# Side-chain swaps in a nanobody against an LpdD-like domain

The target was an LpdD-like chaperone-like domain-containing protein from Selenomonadales, possibly just one domain of the full protein.

Target sequence: MLSTKITVGSQPYEITAAVTLCGKDVVVAIGGGQAPHVGAAALALPRMSLKNNGVISATASVLCVTGHKEDVITRDAALRMASKLNTTVLVSVGLHLDNATPEDIKRLQANFERLVDKIETWLIKNRG

Starting nanobody (VHH): EVQLVESGGGLVQAGGSLRLSCVASGITFSYINHAWYRQPPGNERDWVATITDEGSNYADSVKGRFTVSRDNAKNTLYLQMNSLEPEDTATYYCWDQFFDIWGQGTLVTVSS

This is the structural model for those sequences.
């Protein structure tokens, strides 16, 4: 199995991914802010679109930790990576900032998108 | 930076053949999912063919007549179009799903 660690941003908006290739399959754990944890997990599987329009899409099962809001970003990251890479992807996400303002949330979201981009780049270069 | 450039379009009589090319530059292609689409005059862009790391698929309207292939060493996607019909007249676009980029298109005109 091949693994890496990818970090974007700086305190307090730093987020880190631990990425593992399990053959063709992918496991990603993402944590950041002041206290990394598991807020949600998603398993996504790729499939050809039901519209038969030449697009690889994905479907996901999501597990949410009570009181956490990471379910949407976790699902979206898993679906995106599974469809773009045509492989099974498991993602967990836990991001926390005390007393986050709307601006704090925007900065974390921007770093999260940058992190997903870097994860995808590393995956495409290393899976084959 | 990343560009897709289609070529090989032109005017052809019904029953004829054309081979379209799509060359990628600026990166090594993902080679996960590359596809051809076409936009007939005054209509929406329709899917034509796709090639993935698991095989090729075709729209029903082109099965048996069109063949998609790619040469990863040349970063090139191909569409071989045989038995062309006037209904195949369209601008043909290539697409890379990983980068979500489109070429500028190449026009194919099939005269009766």

The site on the target combined helical residues (S83 to L85, E120, I124 and K125), the strand residues M48 and I56, and loop residues (K24, N52 to V55, N86 and R127). Numbering is sequential along each chain and follows no antibody scheme. All structures and binding outcomes here were computed, and none was measured.

At the start, the nanobody's CDR1 lay against target I56, L85 and I124, while its CDR2 residues D53 and E54 paired with target K24. In CDR3, W95 rested on target V55, Q97 on target I56, and F98 on the helical patch. Framework residues Y37 and W47 met the target's N52 to G54 loop. Each trial made swaps in the running best and was compared with it.

Trial 1. S30D, T50S, N57D and F98W together were predicted to diminish binding sharply. The variant could not be placed reliably, so only the old contacts were informative. In CDR1, S30 had touched target I124, and in CDR2, T50 and N57 had grazed target M48. F98 had packed against target K84, L85, E120 and I124. A bulkier ring there, or new charges beside hydrophobic residues, may have fitted poorly.

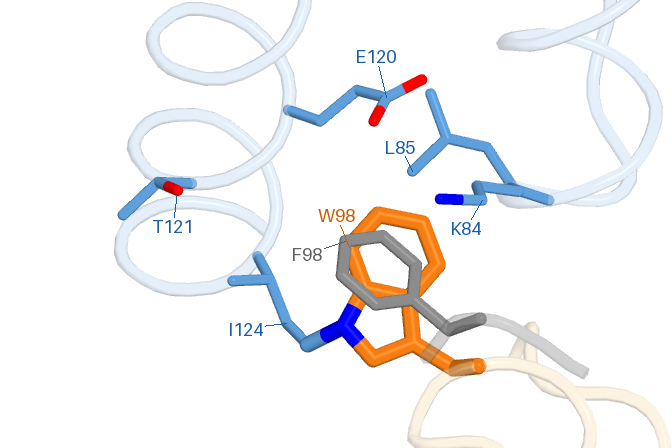
F98W beside target K84, L85, E120 and I124, with the old side chain gray, the new one orange and target residues blue. Only one of the repeated predictions is pictured each time, with dashes for its possible hydrogen bonds; the discussion ignores those that don't recur across predictions.

Trial 2. With S30V, N33G, D53E and W95F, computed binding went far down, and no dependable pose emerged. Glycine removed the CDR1 side chain that had packed on target I56 and hydrogen-bonded to the target's G54 backbone. Glutamate lengthened the acid serving target K24 and N86, while phenylalanine shrank the ring on target V55. No single swap could be blamed.

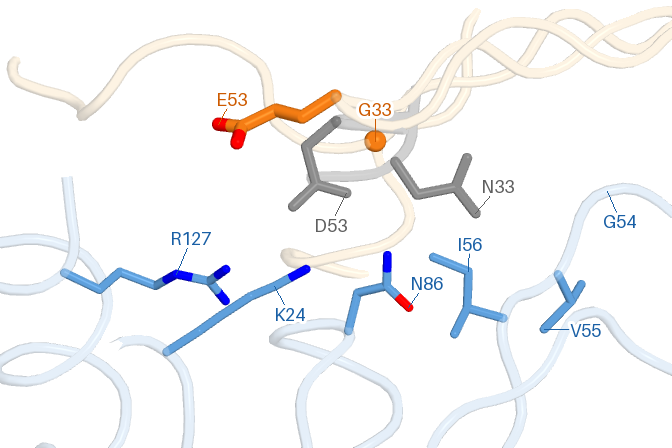
D53E and N33G, laid onto the earlier design's pose, near target K24, G54, I56 and N86.

Trial 3. The combination of T50R, E54A and F98Y was computed to be strongly unfavorable. Its binding geometry was uncertain. Alanine removed one salt bridge to target K24, arginine brought a long charged chain to a position near target M48, and tyrosine added a hydroxyl to the ring on the helical patch.

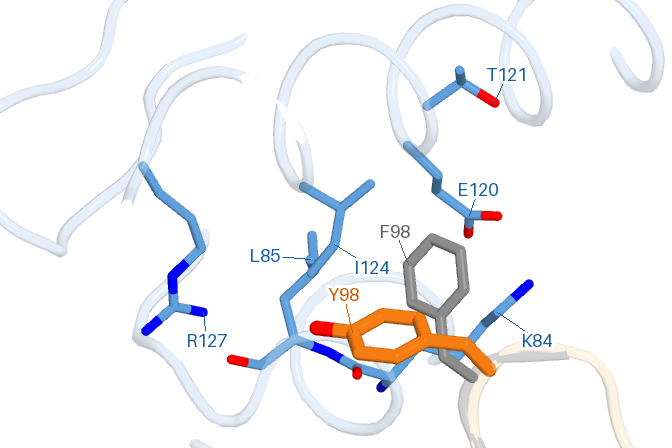
F98Y, laid onto the earlier design's pose, near target K84, L85, E120 and I124.

Trial 4. Y31L, N33P and N57Y were predicted to boost binding, and the variant became the running best. In CDR1, Y31 had lacked a steady partner, whereas L31 packed on target R127 and hydrogen-bonded to it through the backbone. P33 gave up the hydrogen bond to target G54 but kept target I56 and added target N86. Y57 turned a glancing contact with target M48 into real packing, and nanobody W47 and T52 also gained contacts. Broader packing plausibly outweighed the lost bond, though the credit belonged to the set.

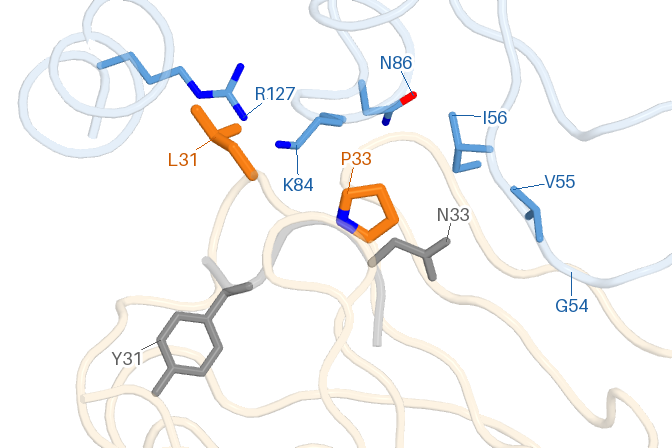
N33P and Y31L with target G54, I56, N86 and R127.

Trial 5. Computed binding went down with F98L alone. Leucine still reached target K84 and I124 but lost target L85 and E120, and nanobody I32 lost its contact with target I124. Because this swap was isolated, it suggested that hydrophobicity was not enough: the broad phenyl ring apparently spanned a patch that leucine only partly covered.

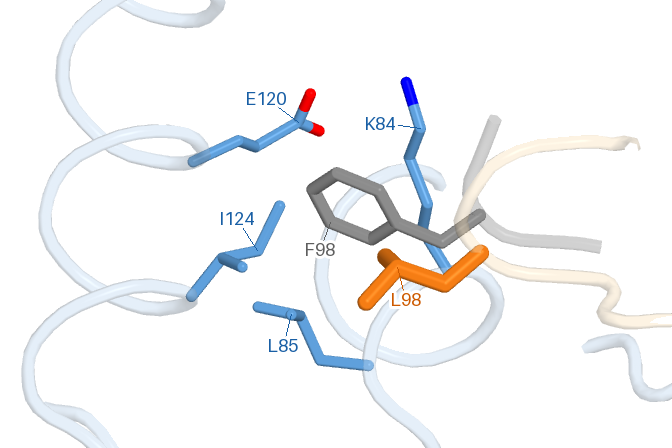
F98L with target K84, L85, E120 and I124.

Trial 6. L31Q, I32V, Y57L and F98E were computed to be very unfavorable, leaving no trustworthy model of the complex. The first three altered side chains that had packed on target R127, I124 and M48, respectively. Glutamate at 98 replaced a well-packed ring with a negative charge near target E120, a plausible liability that was not tested alone.

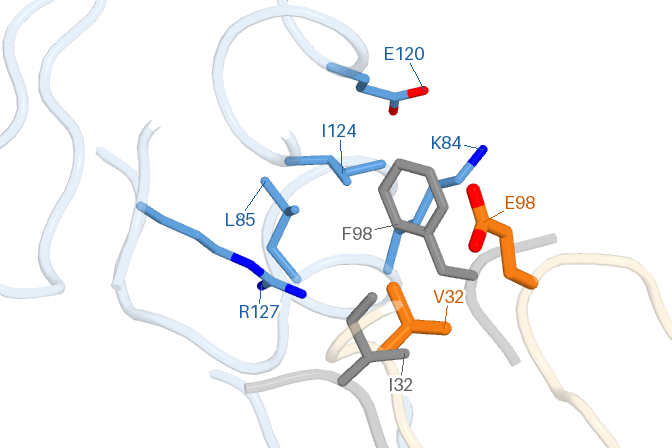
F98E and I32V near target K84, L85, E120 and I124.

Trial 7. The CDR2 swaps T50I, D53E and Y57W were predicted to diminish binding. I50 packed on target M48, G54 and I56 but could not make threonine's hydrogen bond to the target's G54 backbone. E53 kept the salt bridge to target K24 while losing the hydrogen bond to target N86, and W57 simply stayed on target M48. Nanobody W47 and T52 each lost a contact. Extra bulk seemed a poor exchange for short, well-placed polar groups.

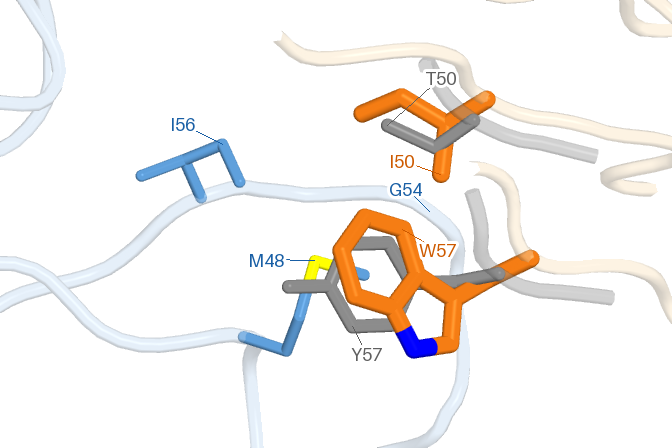
T50I and Y57W with target M48, G54 and I56.

Trial 8. Computed binding dropped steeply with T52K, D53F, Y57D and F98W. No pose was convincing. T52 had packed on target I56 and N86, and D53 had paired with target K24, so the swaps added a positive charge and removed an acid near that lysine. The ring on target M48 was also gone, and the one on the helical patch was enlarged.

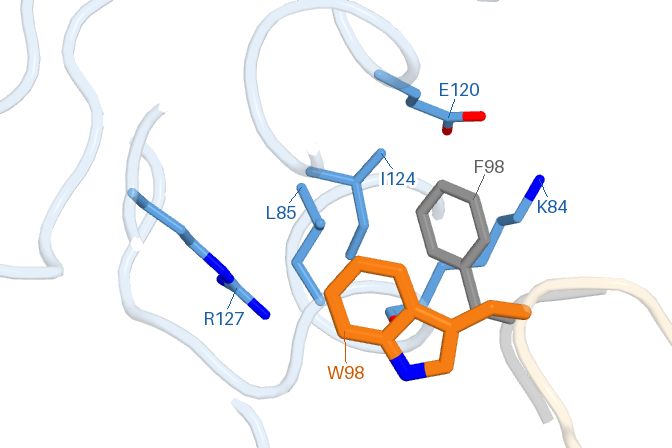
F98W, laid onto the earlier design's pose, near target K84, L85, E120 and I124.

Trial 9. I32V on its own was computed to be favorable and was carried forward. Valine, one carbon smaller, packed on target I124 as isoleucine had. Elsewhere, nanobody W47 lost its contact with target M48, and nanobody E54 lost a hydrogen bond to target N86. The contacts did not explain the gain, but the result suggested that this swap was not itself the problem in trial 6.

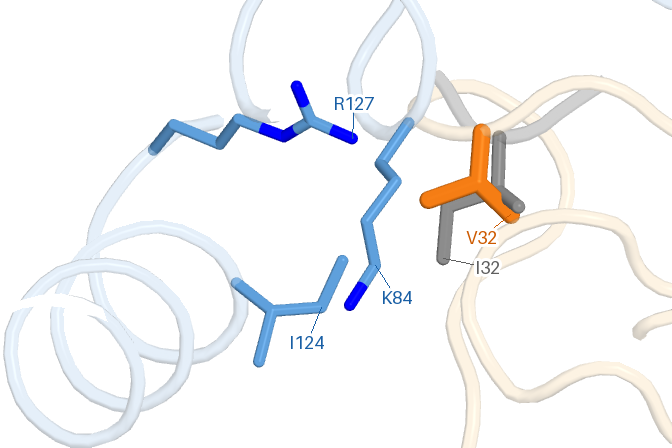
I32V with target K84, I124 and R127.

Trial 10. With T52A, E54D and F99S, computed binding went down. T52 had packed on target I56 and N86 and hydrogen-bonded to the latter, whereas alanine only brushed that asparagine. D54 gained its own hydrogen bond to target N86, and CDR3 position 99 had no steady partner before or after. Trimming the threonine was the most visible cost, although it was not isolated.

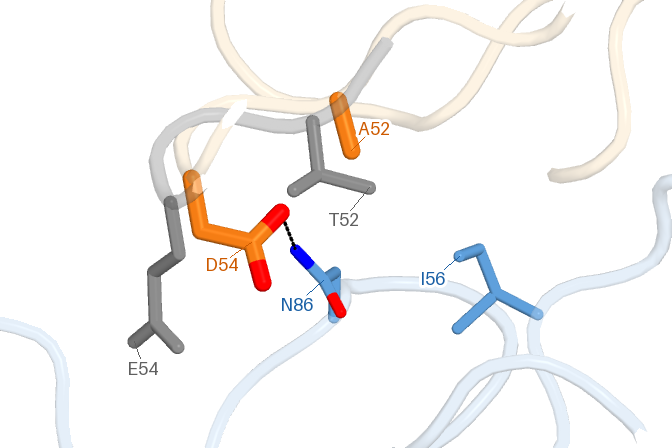
T52A and E54D with target I56 and N86.

Trial 11. S30R, E54D, G55N and S56T were predicted to boost binding, and all four entered the running best. S30 had by then no steady contact, but R30 packed on target I124 and hydrogen-bonded to its backbone. Arginine suits such a role, with a long aliphatic stem and a tip rich in hydrogen-bond donors. In CDR2, position 54 only skimmed target N86 with either acid, and positions 55 and 56 made no lasting contact. R30 was the likeliest contributor, though effects on CDR2 shape remained possible.

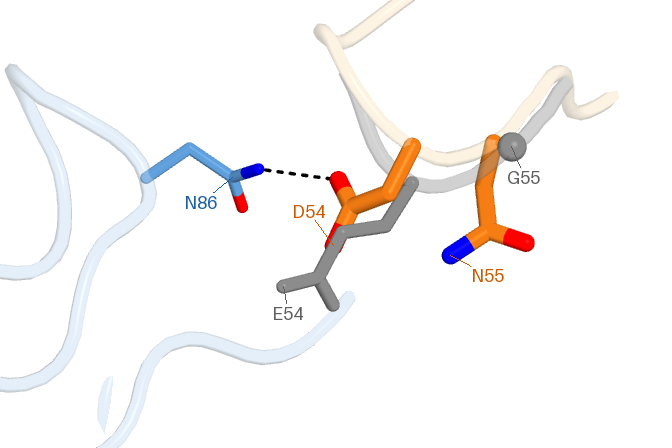
E54D and G55N with target N86.

Trial 12. Y57Q, W95F and F98L sent computed binding far down. The variant had no reliable pose. All three swaps reduced or removed aromatic surface, which had covered target M48, V55 and the helical patch. F98L had already been unfavorable alone, and the other two may have compounded it.

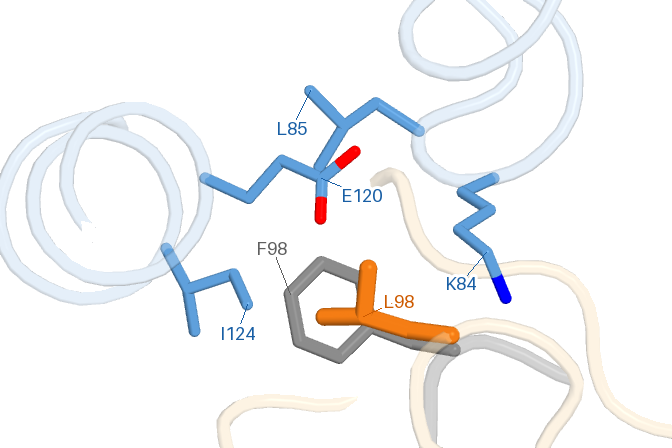
F98L near target K84, L85, E120 and I124.

Trial 13. Three tyrosine swaps, L31Y, A35Y and F99Y, were computed to be strongly unfavorable. Y31 reached target K24, R127 and G128, where leucine had been making only light contacts. Y35, replacing an unengaged alanine, packed on target G54 and V55 and hydrogen-bonded to the target's I56 backbone. However, Y99 loosened the packing that F99 now made on target I124, and nanobody W47, D53 and Q97 lost contacts with target N52, N86 and I56, respectively. The added rings may have displaced better interactions.

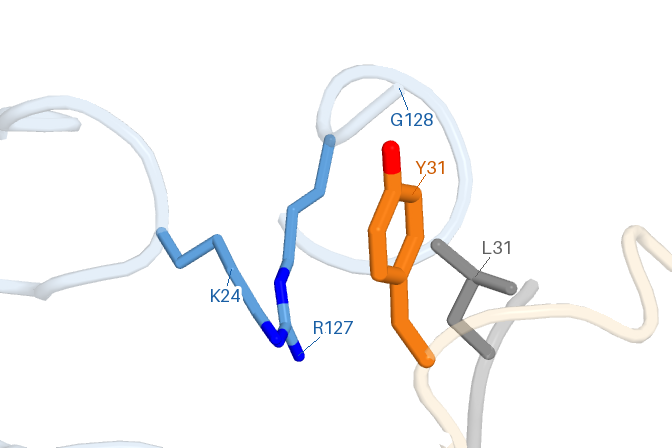
L31Y with target K24, R127 and G128.

Trial 14. A large fall in computed binding followed L31V, F98V and F99H. V31 packed on target R127, and nanobody T52 gained a hydrogen bond to target N86, though nanobody P33 lost contact with it. V98 retained only target K84, and H99 let go of target I124. Uncovering the helical patch was the likely cost, consistent with trial 5.

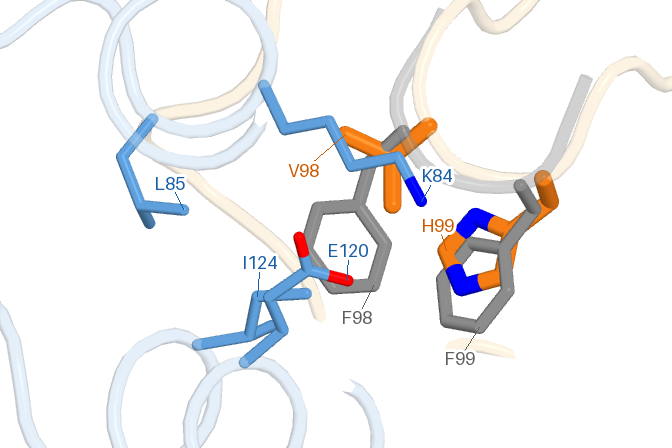
F98V and F99H with target K84, L85, E120 and I124.

Trial 15. L31M, Y57F, W95Q and F99T were predicted to diminish binding greatly. M31 touched target G128 and made a backbone hydrogen bond to target R127, while F57 stayed on target M48. The smaller, polar Q95 and T99 lost target V55 and I124. Nanobody D53 also lost target K24 and N86, and nanobody Q97 traded packing on target I56 for a bond to the target's G54 backbone. Removing two CDR3 rings may have unsettled the wider interface.

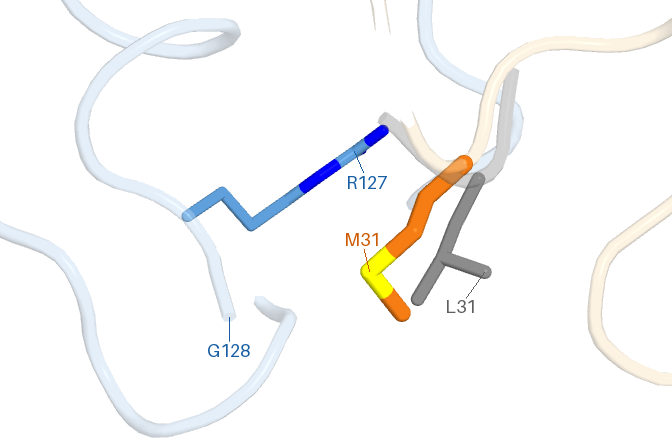
L31M with target R127 and G128.

Trial 16. Computed binding went down sharply with L31I, P33N and D53A. I31 packed on target I124 and R127. N33 kept target I56 and exchanged packing on target N86 for a hydrogen bond to the target's S83 backbone, while nanobody T52 gained a bond to target N86. Alanine, however, erased D53's salt bridges to target K24 and R127 and its hydrogen bond to target N86. Losing that polar network probably mattered, although reversing the proline swap could also have contributed.

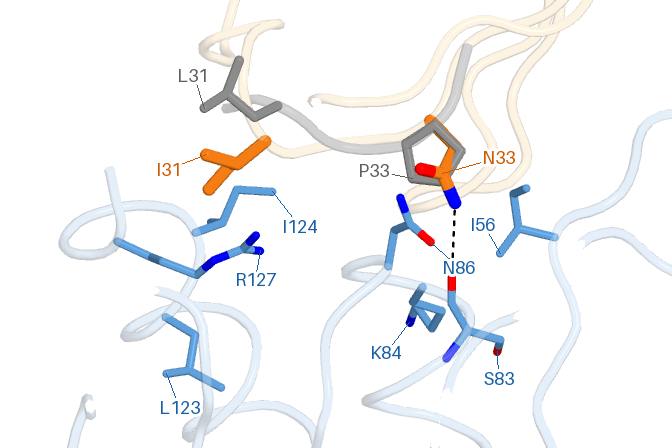
P33N and L31I with target I56, S83, N86, I124 and R127.

Trial 17. The set V32T, P33R, T50Y and W95F was computed to be highly unfavorable. Its position on the target was left unresolved. P33 and T50 had both fitted against target I56, so the much larger arginine and tyrosine may have crowded that strand. The other swaps added a hydroxyl near target L85 and I124 and reduced the ring on target V55.

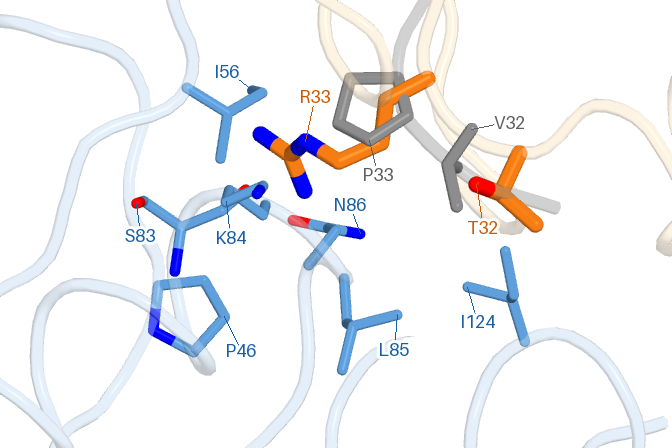
P33R and V32T, laid onto the earlier design's pose, near target I56, L85, N86 and I124.

Trial 18. P33F, A35L and Q97L were predicted to diminish binding severely. Again the complex could not be modelled with confidence. Phenylalanine and leucine added bulk at positions 33 and 35, near the target's I56 strand. L97 lacked the amide with which glutamine had hydrogen-bonded to that residue's backbone. Crowding and an unsatisfied backbone group were both plausible causes.

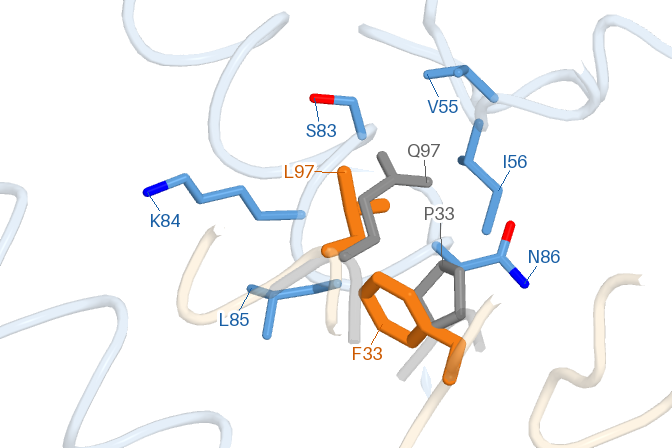
P33F and Q97L near target V55, I56, S83 and N86.

The best design overall came from trial 11 and carried S30R, Y31L, I32V, N33P, E54D, G55N, S56T and N57Y. Its computed binding was far above that of the start, and its interface was predicted with confidence.

Final nanobody: EVQLVESGGGLVQAGGSLRLSCVASGITFRLVPHAWYRQPPGNERDWVATITDDNTYYADSVKGRFTVSRDNAKNTLYLQMNSLEPEDTATYYCWDQFFDIWGQGTLVTVSS

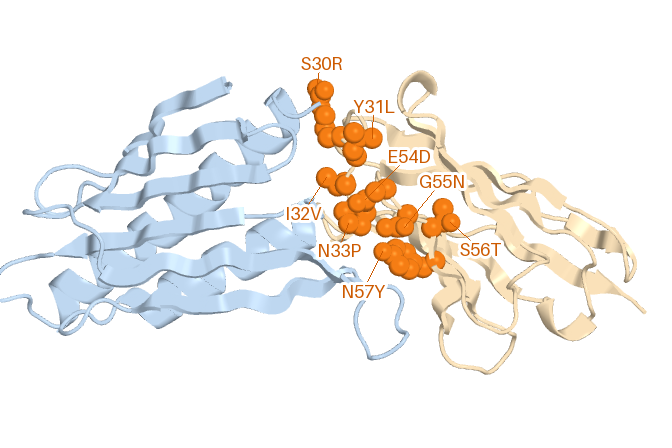
The final complex, with the target pale blue, the nanobody pale orange and side chains that differ from the start as orange spheres.

On the target's helical patch, the predictions favored phenylalanine at nanobody position 98, supported by F99 and R30 against target I124, with valine preferred to isoleucine at 32. Around target I56, they favored compact nanobody residues (P33, T50 and T52), together with backbone hydrogen bonds from T50 and Q97. Aromatic side chains at nanobody positions 57 and 95 covered target M48 and V55, while the untested framework residues Y37 and W47 held the adjoining loop. A short acid at nanobody position 53 linked target K24, R127 and N86.

The predictions argued against shrinking the CDR3 rings or making them polar, lengthening or neutralizing D53, and adding bulk at nanobody positions 33, 35 and 50. Only the preferences at 32 and 98 came from single swaps, so the rest remain inferences from combined changes.